# Reading side-chain edits in a minibinder against a GIY-YIG nuclease

The target is a GIY-YIG nuclease family protein from Bacteroidota, or possibly one domain of it.

Target sequence: MESPEYYIYLIESEASGIWYVGLSQNPEERLLQHNKGKSKFTSGHIPWKLLYTEKAGSIGAARKLEKYYKTSSGKRKLKKKLGR

Starting binder: SNYYTEKDFEKLVDAVADAIIKEVKGKSKDEILDLIFRAMEKQVQLAPGYFAFDKNGNELDPSDLSKNAVKMPSGASAQLDVFYDRVMKKLAQ

Here is the predicted structure of the unmutated complex.
Amino acid sequence: MESPEYYIYLIESEASGIWYVGLSQNPEERLLQHNKGKSKFTSGHIPWKLLYTEKAGSIGAARKLEKYYKTSSGKRKLKKKLGR
Amino acid sequence: SNYYTEKDFEKLVDAVADAIIKEVKGKSKDEILDLIFRAMEKQVQLAPGYFAFDKNGNELDPSDLSKNAVKMPSGASAQLDVFYDRVMKKLAQ
Repeated sequence: MESPEYYIYLIESEASGIWYVGLSQNPEERLLQHNKGKSKFTSGHIPWKLLYTEKAGSIGAARKLEKYYKTSSGKRKLKKKLGR
Repeated sequence: SNYYTEKDFEKLVDAVADAIIKEVKGKSKDEILDLIFRAMEKQVQLAPGYFAFDKNGNELDPSDLSKNAVKMPSGASAQLDVFYDRVMKKLAQ
């Protein structure tokens, strides 16, 4: 099996302004799935747009990066990166 | 964060365990975590590893707690830890 490459992705609801952070090997495909109503939480906030992706690498690296962005400091960094 | 009934949670664990049982032999923990993540994405309604917050940085509360609910922790790493522990216990039986 090939070594998987994981990304952190950030989507914003155009309906509610909510930010959603997830992990995926293919953020663009995952965005399409969210906008098709494939996921229970995100289907209530369609449509979504992709604001940011960051290559994390292995599942271990992706878990570490996600944990960082979940902290208050990480959330502030995302807002700063996106001019918010 | 998502909540499941105990029955729905056990069904998800069984589905993930069934999906990976033939592939776990000889794998490292990271490789097994990868198998579990991929199975969670295919076998369950919700993509694992998400958290949501509003413009002020407040995480969204699932608010719909029910009696006997299994609360999934916010974020992929924590959810994956929960599934890893439960799936590996089932596979050891």

All structures and binding effects here are computed predictions that only experiments could confirm.

## 1. Q45E + A47F

If I introduce Q45E + A47F into the starting binder, does predicted binding go down? No, it goes up sharply.

Binder loop residue 45 only grazes target Lys38 and Lys40, as either glutamine or glutamate, though a negative charge may suit those lysines. Binder Ala47 rests against target Arg30, whereas Phe47 just brushes Ser39. These light contacts do not explain so large a gain, and neither edit can claim it alone. This mutant becomes the template, the best design so far, on which further edits are made and judged.

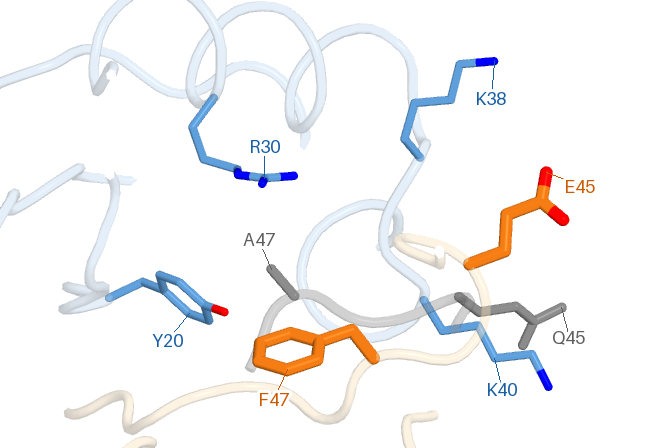
Q45E + A47F, with old side chains in gray, new ones in orange and target Tyr20, Arg30, Lys38 and Lys40 in blue. Each close-up shows one of several predicted models, with close polar atoms joined by dashes; the text follows the consensus of the predictions, so the two can differ.

## 2. E41M + E45D

After E41M + E45D, is the binder predicted to bind more or less avidly? Apparently neither; binding looks about the same.

In the binder's second helix, Met41 stays near target Arg30 but gives up the glutamate's faint contacts with Leu23 and Ser24. Binder Asp45 keeps an acid near target Lys38. Trading such marginal contacts probably costs little, and the template stays.

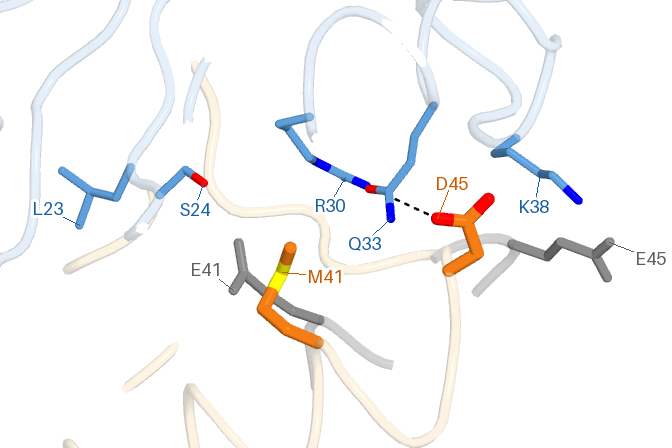
E41M + E45D beside target Leu23, Ser24, Arg30 and Lys38.

## 3. A52Y

Does the A52Y mutant still hold onto the target as well as the template? Yes, about as well, by prediction.

On the binder's strand, Ala52 lies against target Tyr20 and Phe41. Tyrosine keeps both and adds Ile18, but binder Lys55 loses its backbone hydrogen bond to target Lys79. The gains and losses may cancel, and the edit is not kept.

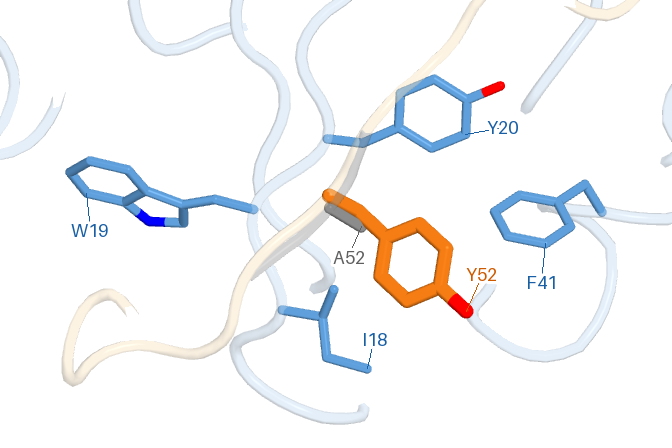
A52Y with target Ile18, Trp19, Tyr20 and Phe41.

## 4. Y50K + E59L

Would ordering Y50K + E59L give me a better binder than I have now? No, a worse one is predicted.

Binder Tyr50 contacts target Tyr20 and Gly22, and binder Glu59 forms salt bridges with target Lys70 and Lys75. Neither replacement finds a steady partner. The binder shifts, and its Phe51 loses backbone pairing with target Val21. A disturbed strand may explain the drop, though the two edits cannot be separated here. The template is unchanged.

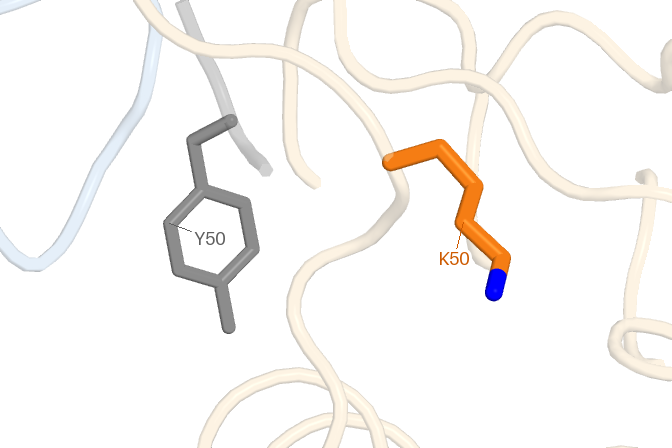
Y50K, with the old binder laid onto the new pose and no target residue close enough to draw.

## 5. N2I + G75Y

Relative to the template, is N2I + G75Y modelled as a tighter or a looser binder? Far looser.

Binder residue 2 has no lasting target contact before or after. Binder Gly75, in the loop before the third helix, skims target Glu66 and Lys70, and tyrosine there leans on Lys70. That added contact does not account for the loss; perhaps the loop accommodates a side chain poorly. Both edits are dropped.

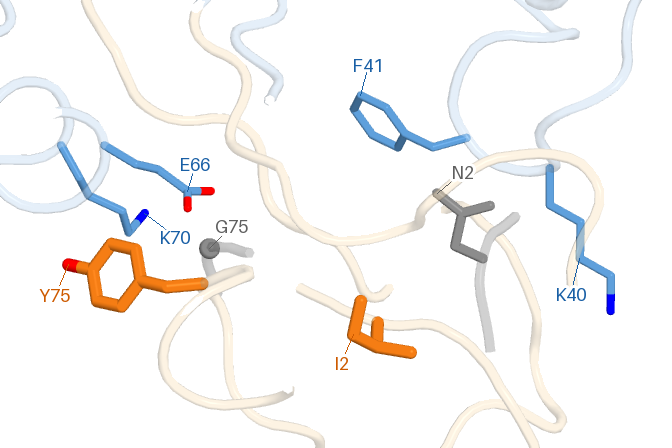
N2I + G75Y with target Lys40, Phe41, Glu66 and Lys70.

## 6. Y50G

Might Y50G be expected to bind the target more poorly? No; it should bind better.

Removing the ring from this strand position sacrifices packing against target Tyr20 and Gly22 but preserves the backbone hydrogen bond to Tyr20. The preceding binder loop gains backbone hydrogen bonds, from Glu45 to target Lys40 and from Phe47 and Pro48 to target Arg30. Glycine's flexibility plausibly lets that loop settle. This mutant is the new template.

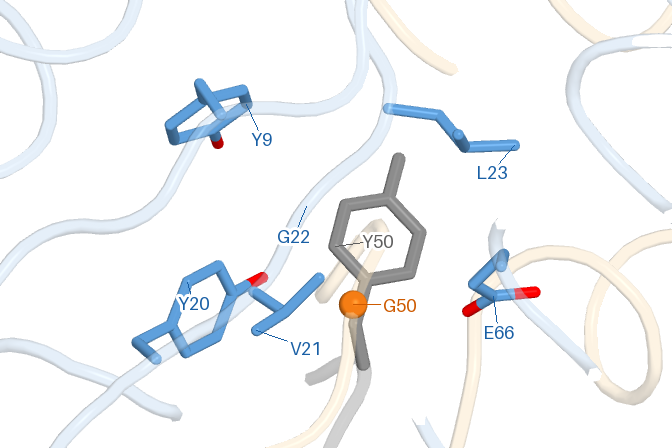
Y50G with target Tyr20, Val21, Gly22 and Leu23.

## 7. E31W

So if I introduce E31W, does predicted binding go down? No, it holds roughly steady.

Binder residue 31, in the second helix, does not engage the target in either form. Nearby binder Asp30 and Leu33 gain contact with target Ile59, while binder Asp8 loses its salt bridge to target Lys40. These changes may offset each other, and the template keeps Glu31.

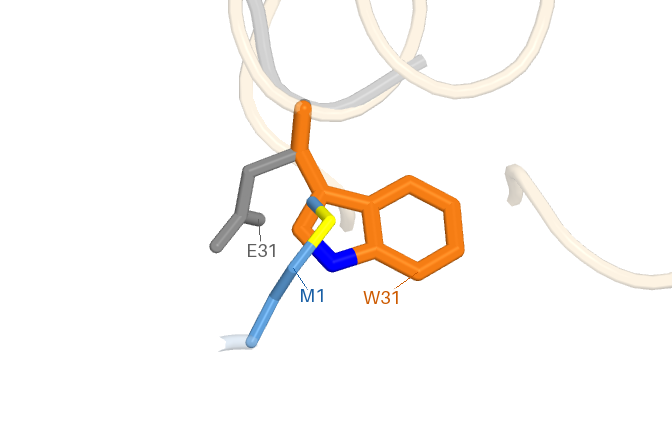
E31W near target Met1.

## 8. F37I + S74A

After F37I + S74A, is the binder expected to bind more or less avidly? Much less avidly, it seems.

Binder Phe37, in the second helix, covers a hydrophobic patch of target Tyr6, Leu23 and Ile59, while binder loop residue Ser74 only brushes target Lys70. The mutant cannot be placed reliably, so its contacts are unknown. Losing the broad ring is the likelier cause, although it is not tested alone. Neither edit is kept.

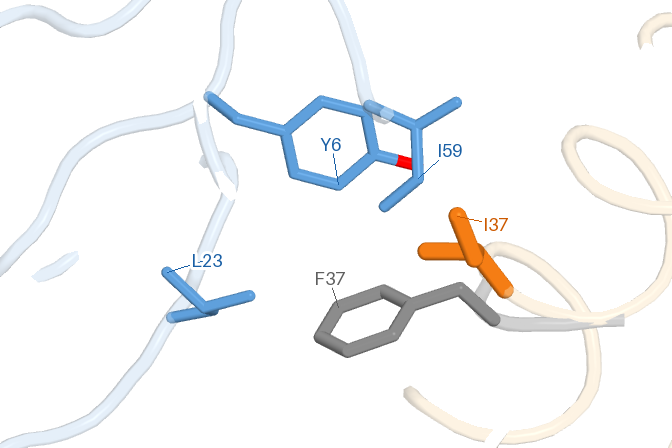
F37I laid onto the template's pose, with target Tyr6, Leu23 and Ile59.

## 9. D81H

Does D81H still hold onto the target as well as before? No, it is predicted to hold on less well.

Asp81, in the binder's third helix, forms a salt bridge with target Arg63. Histidine, mostly uncharged, hardly reaches that arginine, which suggests that the charge pair matters. Binder Glu45 also loses its backbone bond to target Lys40. Asp81 stays.

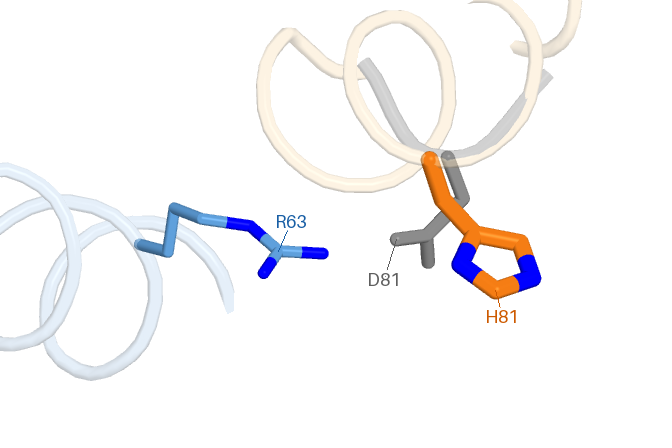
D81H beside target Arg63.

## 10. N2T + L80R

Would ordering N2T + L80R give me a better binder? No, the prediction is for a far worse one.

In this template, binder Asn2 lies against target Phe41, and Leu80 of the binder's third helix sits on target Ile59 and Arg63. No dependable arrangement emerges for the mutant. Arginine at position 80 would put a positive charge by a hydrophobic residue and another arginine, a plausible penalty, though N2T may contribute. Both are discarded.

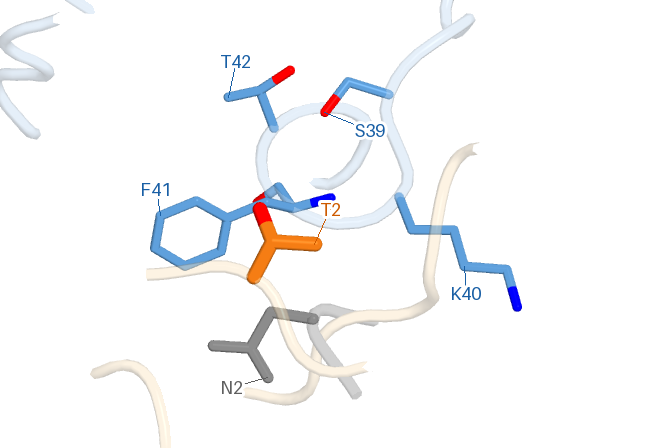
N2T laid onto the template's pose, with target Ser39, Lys40, Phe41 and Thr42.

## 11. F51Q + L60D

Relative to the template, is F51Q + L60D a tighter or a looser binder? Looser, as computed.

Binder Phe51 nestles among target Val21, Glu66, Tyr69 and Lys70. Glutamine preserves the strand's backbone pairing with Val21 but packs only against Lys70. In the following binder loop, Asp60 loses the leucine's contact with target Ile18. Both edits remove hydrophobic packing, so either could be responsible, and neither is carried forward.

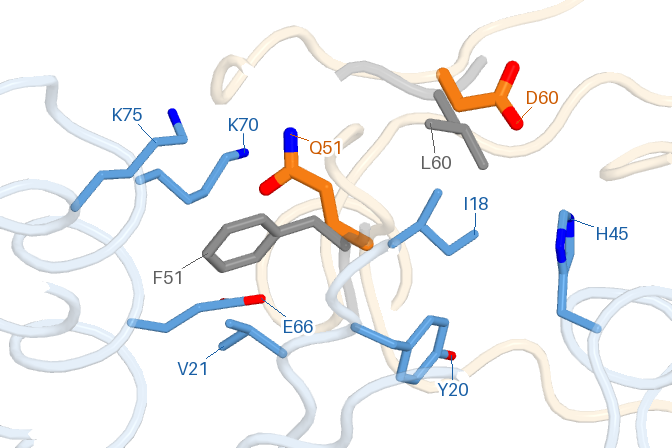
F51Q + L60D with target Ile18, Val21, Glu66 and Lys70.

## 12. A52Y + D54V

Might A52Y + D54V be expected to bind more poorly? Yes, much poorer binding is expected.

The binder changes position, and its Tyr52 meets target Lys40 instead of the alanine's partners, Tyr20 and Phe41. Binder Val54 loses the aspartate's slight contacts with target Ile18 and Lys79. Since A52Y alone is tolerated on an earlier template, suspicion falls on D54V, which may reshape the loop after the strand, or on the combination. The template stands.

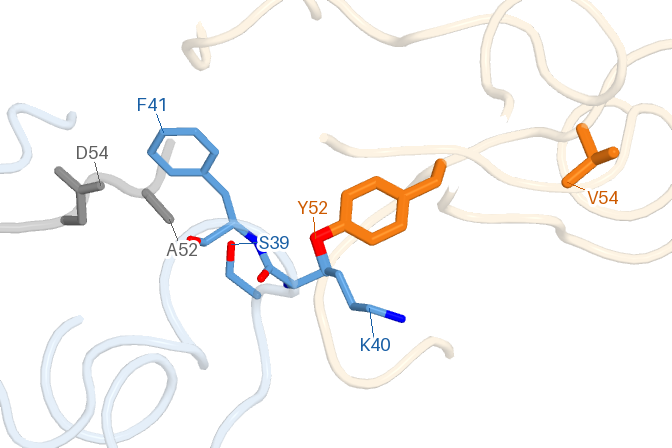
A52Y + D54V, with the old binder laid onto the new pose, near target Ser39, Lys40 and Phe41.

## 13. G75K

If I introduce G75K, does predicted binding go down? Yes, it drops steeply.

The new lysine still grazes target Lys70 but no longer Glu66, and binder Phe47 and Pro48 lose their bonds to target Arg30. Charge repulsion is possible, but the mutant carrying uncharged tyrosine here also fares badly. A need for glycine's small size or backbone freedom would fit both results. Binder Gly75 stays.

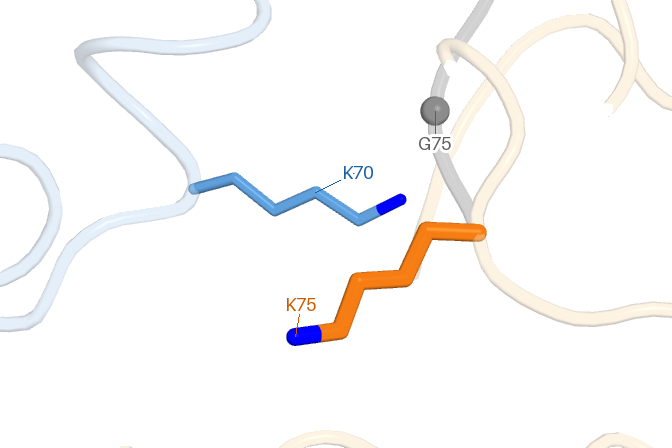
G75K, with the old binder laid onto the new pose, beside target Lys70.

## 14. E59L + D64Q

After E59L + D64Q, is the binder predicted to bind more or less avidly? More avidly, it seems.

Binder Leu59 gives up the glutamate's salt bridges to target Lys70 and Lys75 but still lies along Lys70, perhaps against its hydrocarbon stem. Binder loop residue 64 has no steady partner either way. Elsewhere, binder Tyr4 and Leu46 gain packing with target Phe41 and Lys40, respectively, and the backbone of binder Gly57 bonds to target Lys75.

Neither edit is isolated, but the salt bridges appear dispensable, which points toward Y50K as the trouble in mutant 4. Both edits join the template.

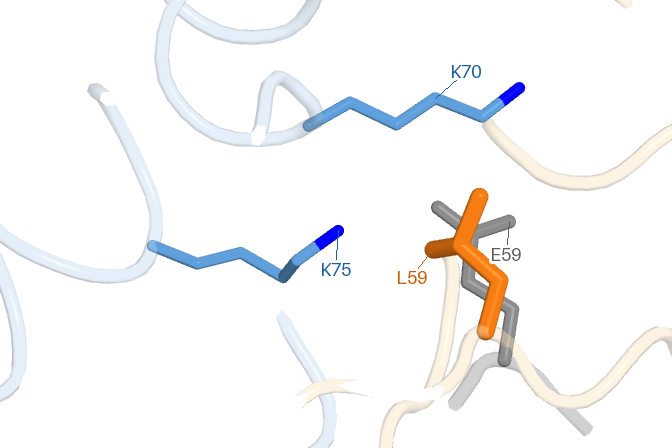
E59L with target Lys70 and Lys75.

## 15. E31F

Does E31F still hold onto the target as well as before? No, the modelled hold is weaker.

Neither side chain at binder position 31 makes steady contact with the target. As with tryptophan, binder Asp30 and Leu33 gain target Ile59 and binder Asp8 loses target Lys40. Here binder Asn2 and Tyr4 also release target Ser43 and Phe41. The effect seems indirect, and the edit is dropped.

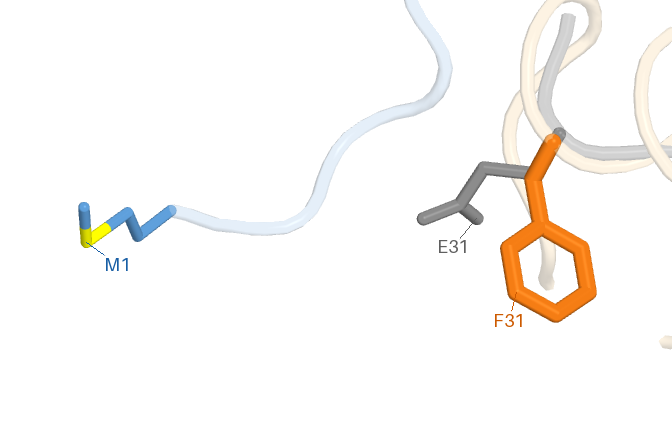
E31F near target Met1.

## 16. D8M + F37G

Would ordering D8M + F37G give me a better binder than I have now? No, a much worse one is predicted.

Met8, in the binder's first helix, loses the aspartate's salt bridge to target Lys40. Binder Gly37 leaves target Leu23 and Ile59 and scarcely reaches Tyr6. Both mutants lacking Phe37 suffer badly, which suggests the ring is an anchor, although each carries a second edit. The template remains.

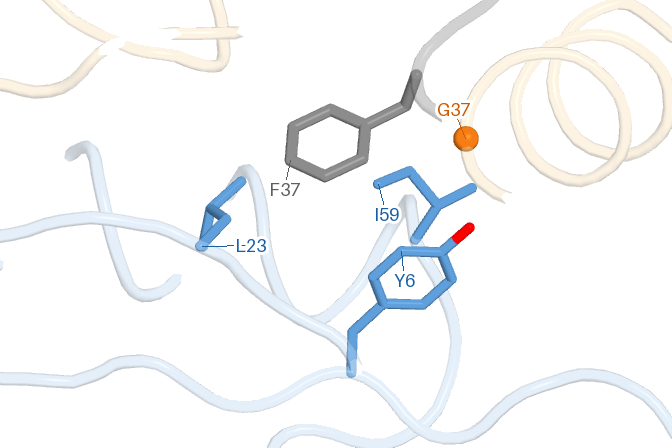
F37G with target Tyr6, Leu23 and Ile59.

## 17. N2E

Relative to the template, is N2E predicted to be a tighter or a looser binder? Looser.

Binder Asn2 now hydrogen-bonds to target Ser43, whereas glutamate merely brushes target Lys40. Binder Tyr4 and Asp8 also lose their contacts with target Phe41 and Lys40, so the neutral amide may help seat the binder's N-terminus. Asn2 is retained.

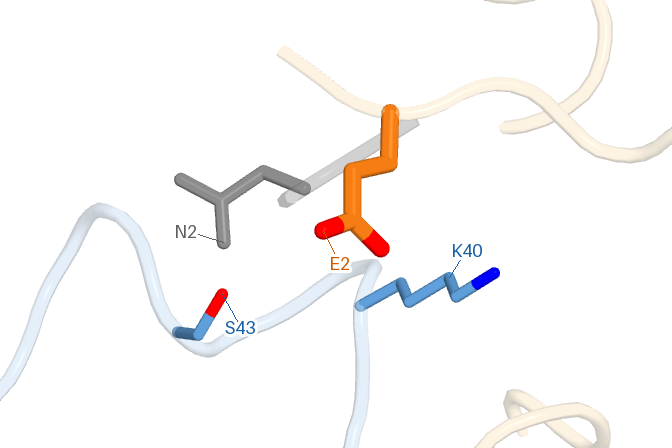
N2E with target Lys40 and Ser43.

## 18. Y3V + A52V

Might Y3V + A52V be expected to bind more poorly? Yes, far poorer binding is expected.

Binder Tyr3 makes a backbone hydrogen bond to target Lys40, and binder Ala52 lightly touches target Ile18, Trp19 and Tyr20. The mutant has no trustworthy placement, so contacts cannot show which edit hurts. Bulk alone at position 52 is a doubtful explanation, given the earlier tolerance of tyrosine. Neither edit is adopted.

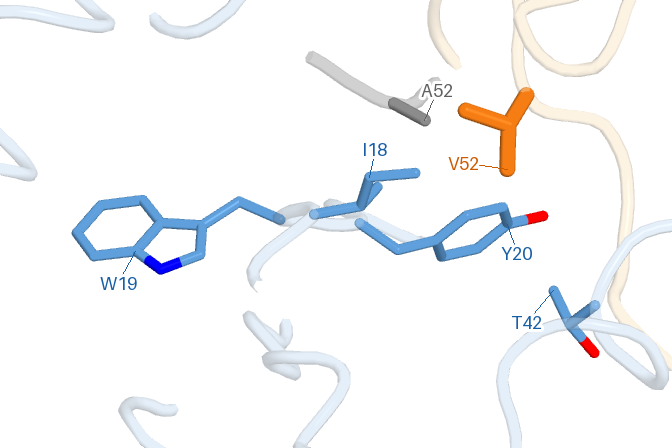
A52V laid onto the template's pose, with target Ile18, Trp19, Tyr20 and Thr42.

## What this target wants from a binder

The best design is mutant 14, which carries Q45E + A47F + Y50G + E59L + D64Q and is predicted to bind far better than the start.

Final binder: SNYYTEKDFEKLVDAVADAIIKEVKGKSKDEILDLIFRAMEKQVELFPGGFAFDKNGNLLDPSQLSKNAVKMPSGASAQLDVFYDRVMKKLAQ

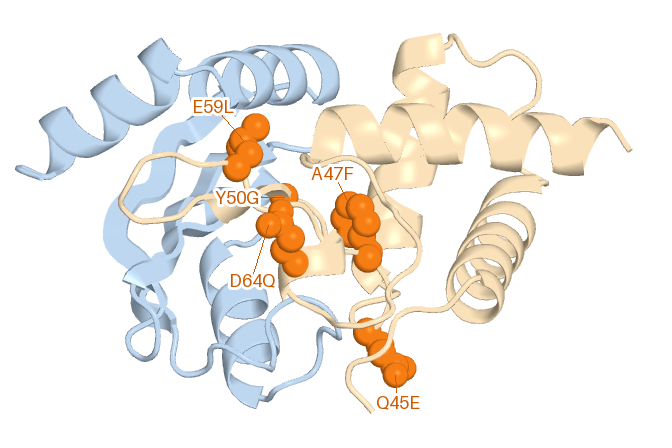
The final complex, with the target in pale blue, the binder in pale orange and side chains that differ from the start as orange spheres.

The predictions favor a binder strand whose Phe51 and Phe53 pair backbones with target Val21 and Trp19 while their rings pack alongside. They also favor hydrophobic cover, with aromatic binder Phe37 on target Tyr6, Leu23 and Ile59, binder Leu80 on target Ile59, and binder Leu60 on target Ile18. The evidence for these side chains comes from contacts and paired edits.

Single edits support an acid at binder position 81 facing target Arg63, asparagine at binder position 2 by target Ser43, and glycine at binder positions 50 and 75. Acidic binder Asp8 and Glu45 plausibly suit target Lys40, whereas binder position 59 needs no charge.

The predictions argue against shrinking the hydrophobic anchors or making them polar, putting lysine at either glycine position, and assuming that a residue without target contacts, such as binder Glu31, is always free to change.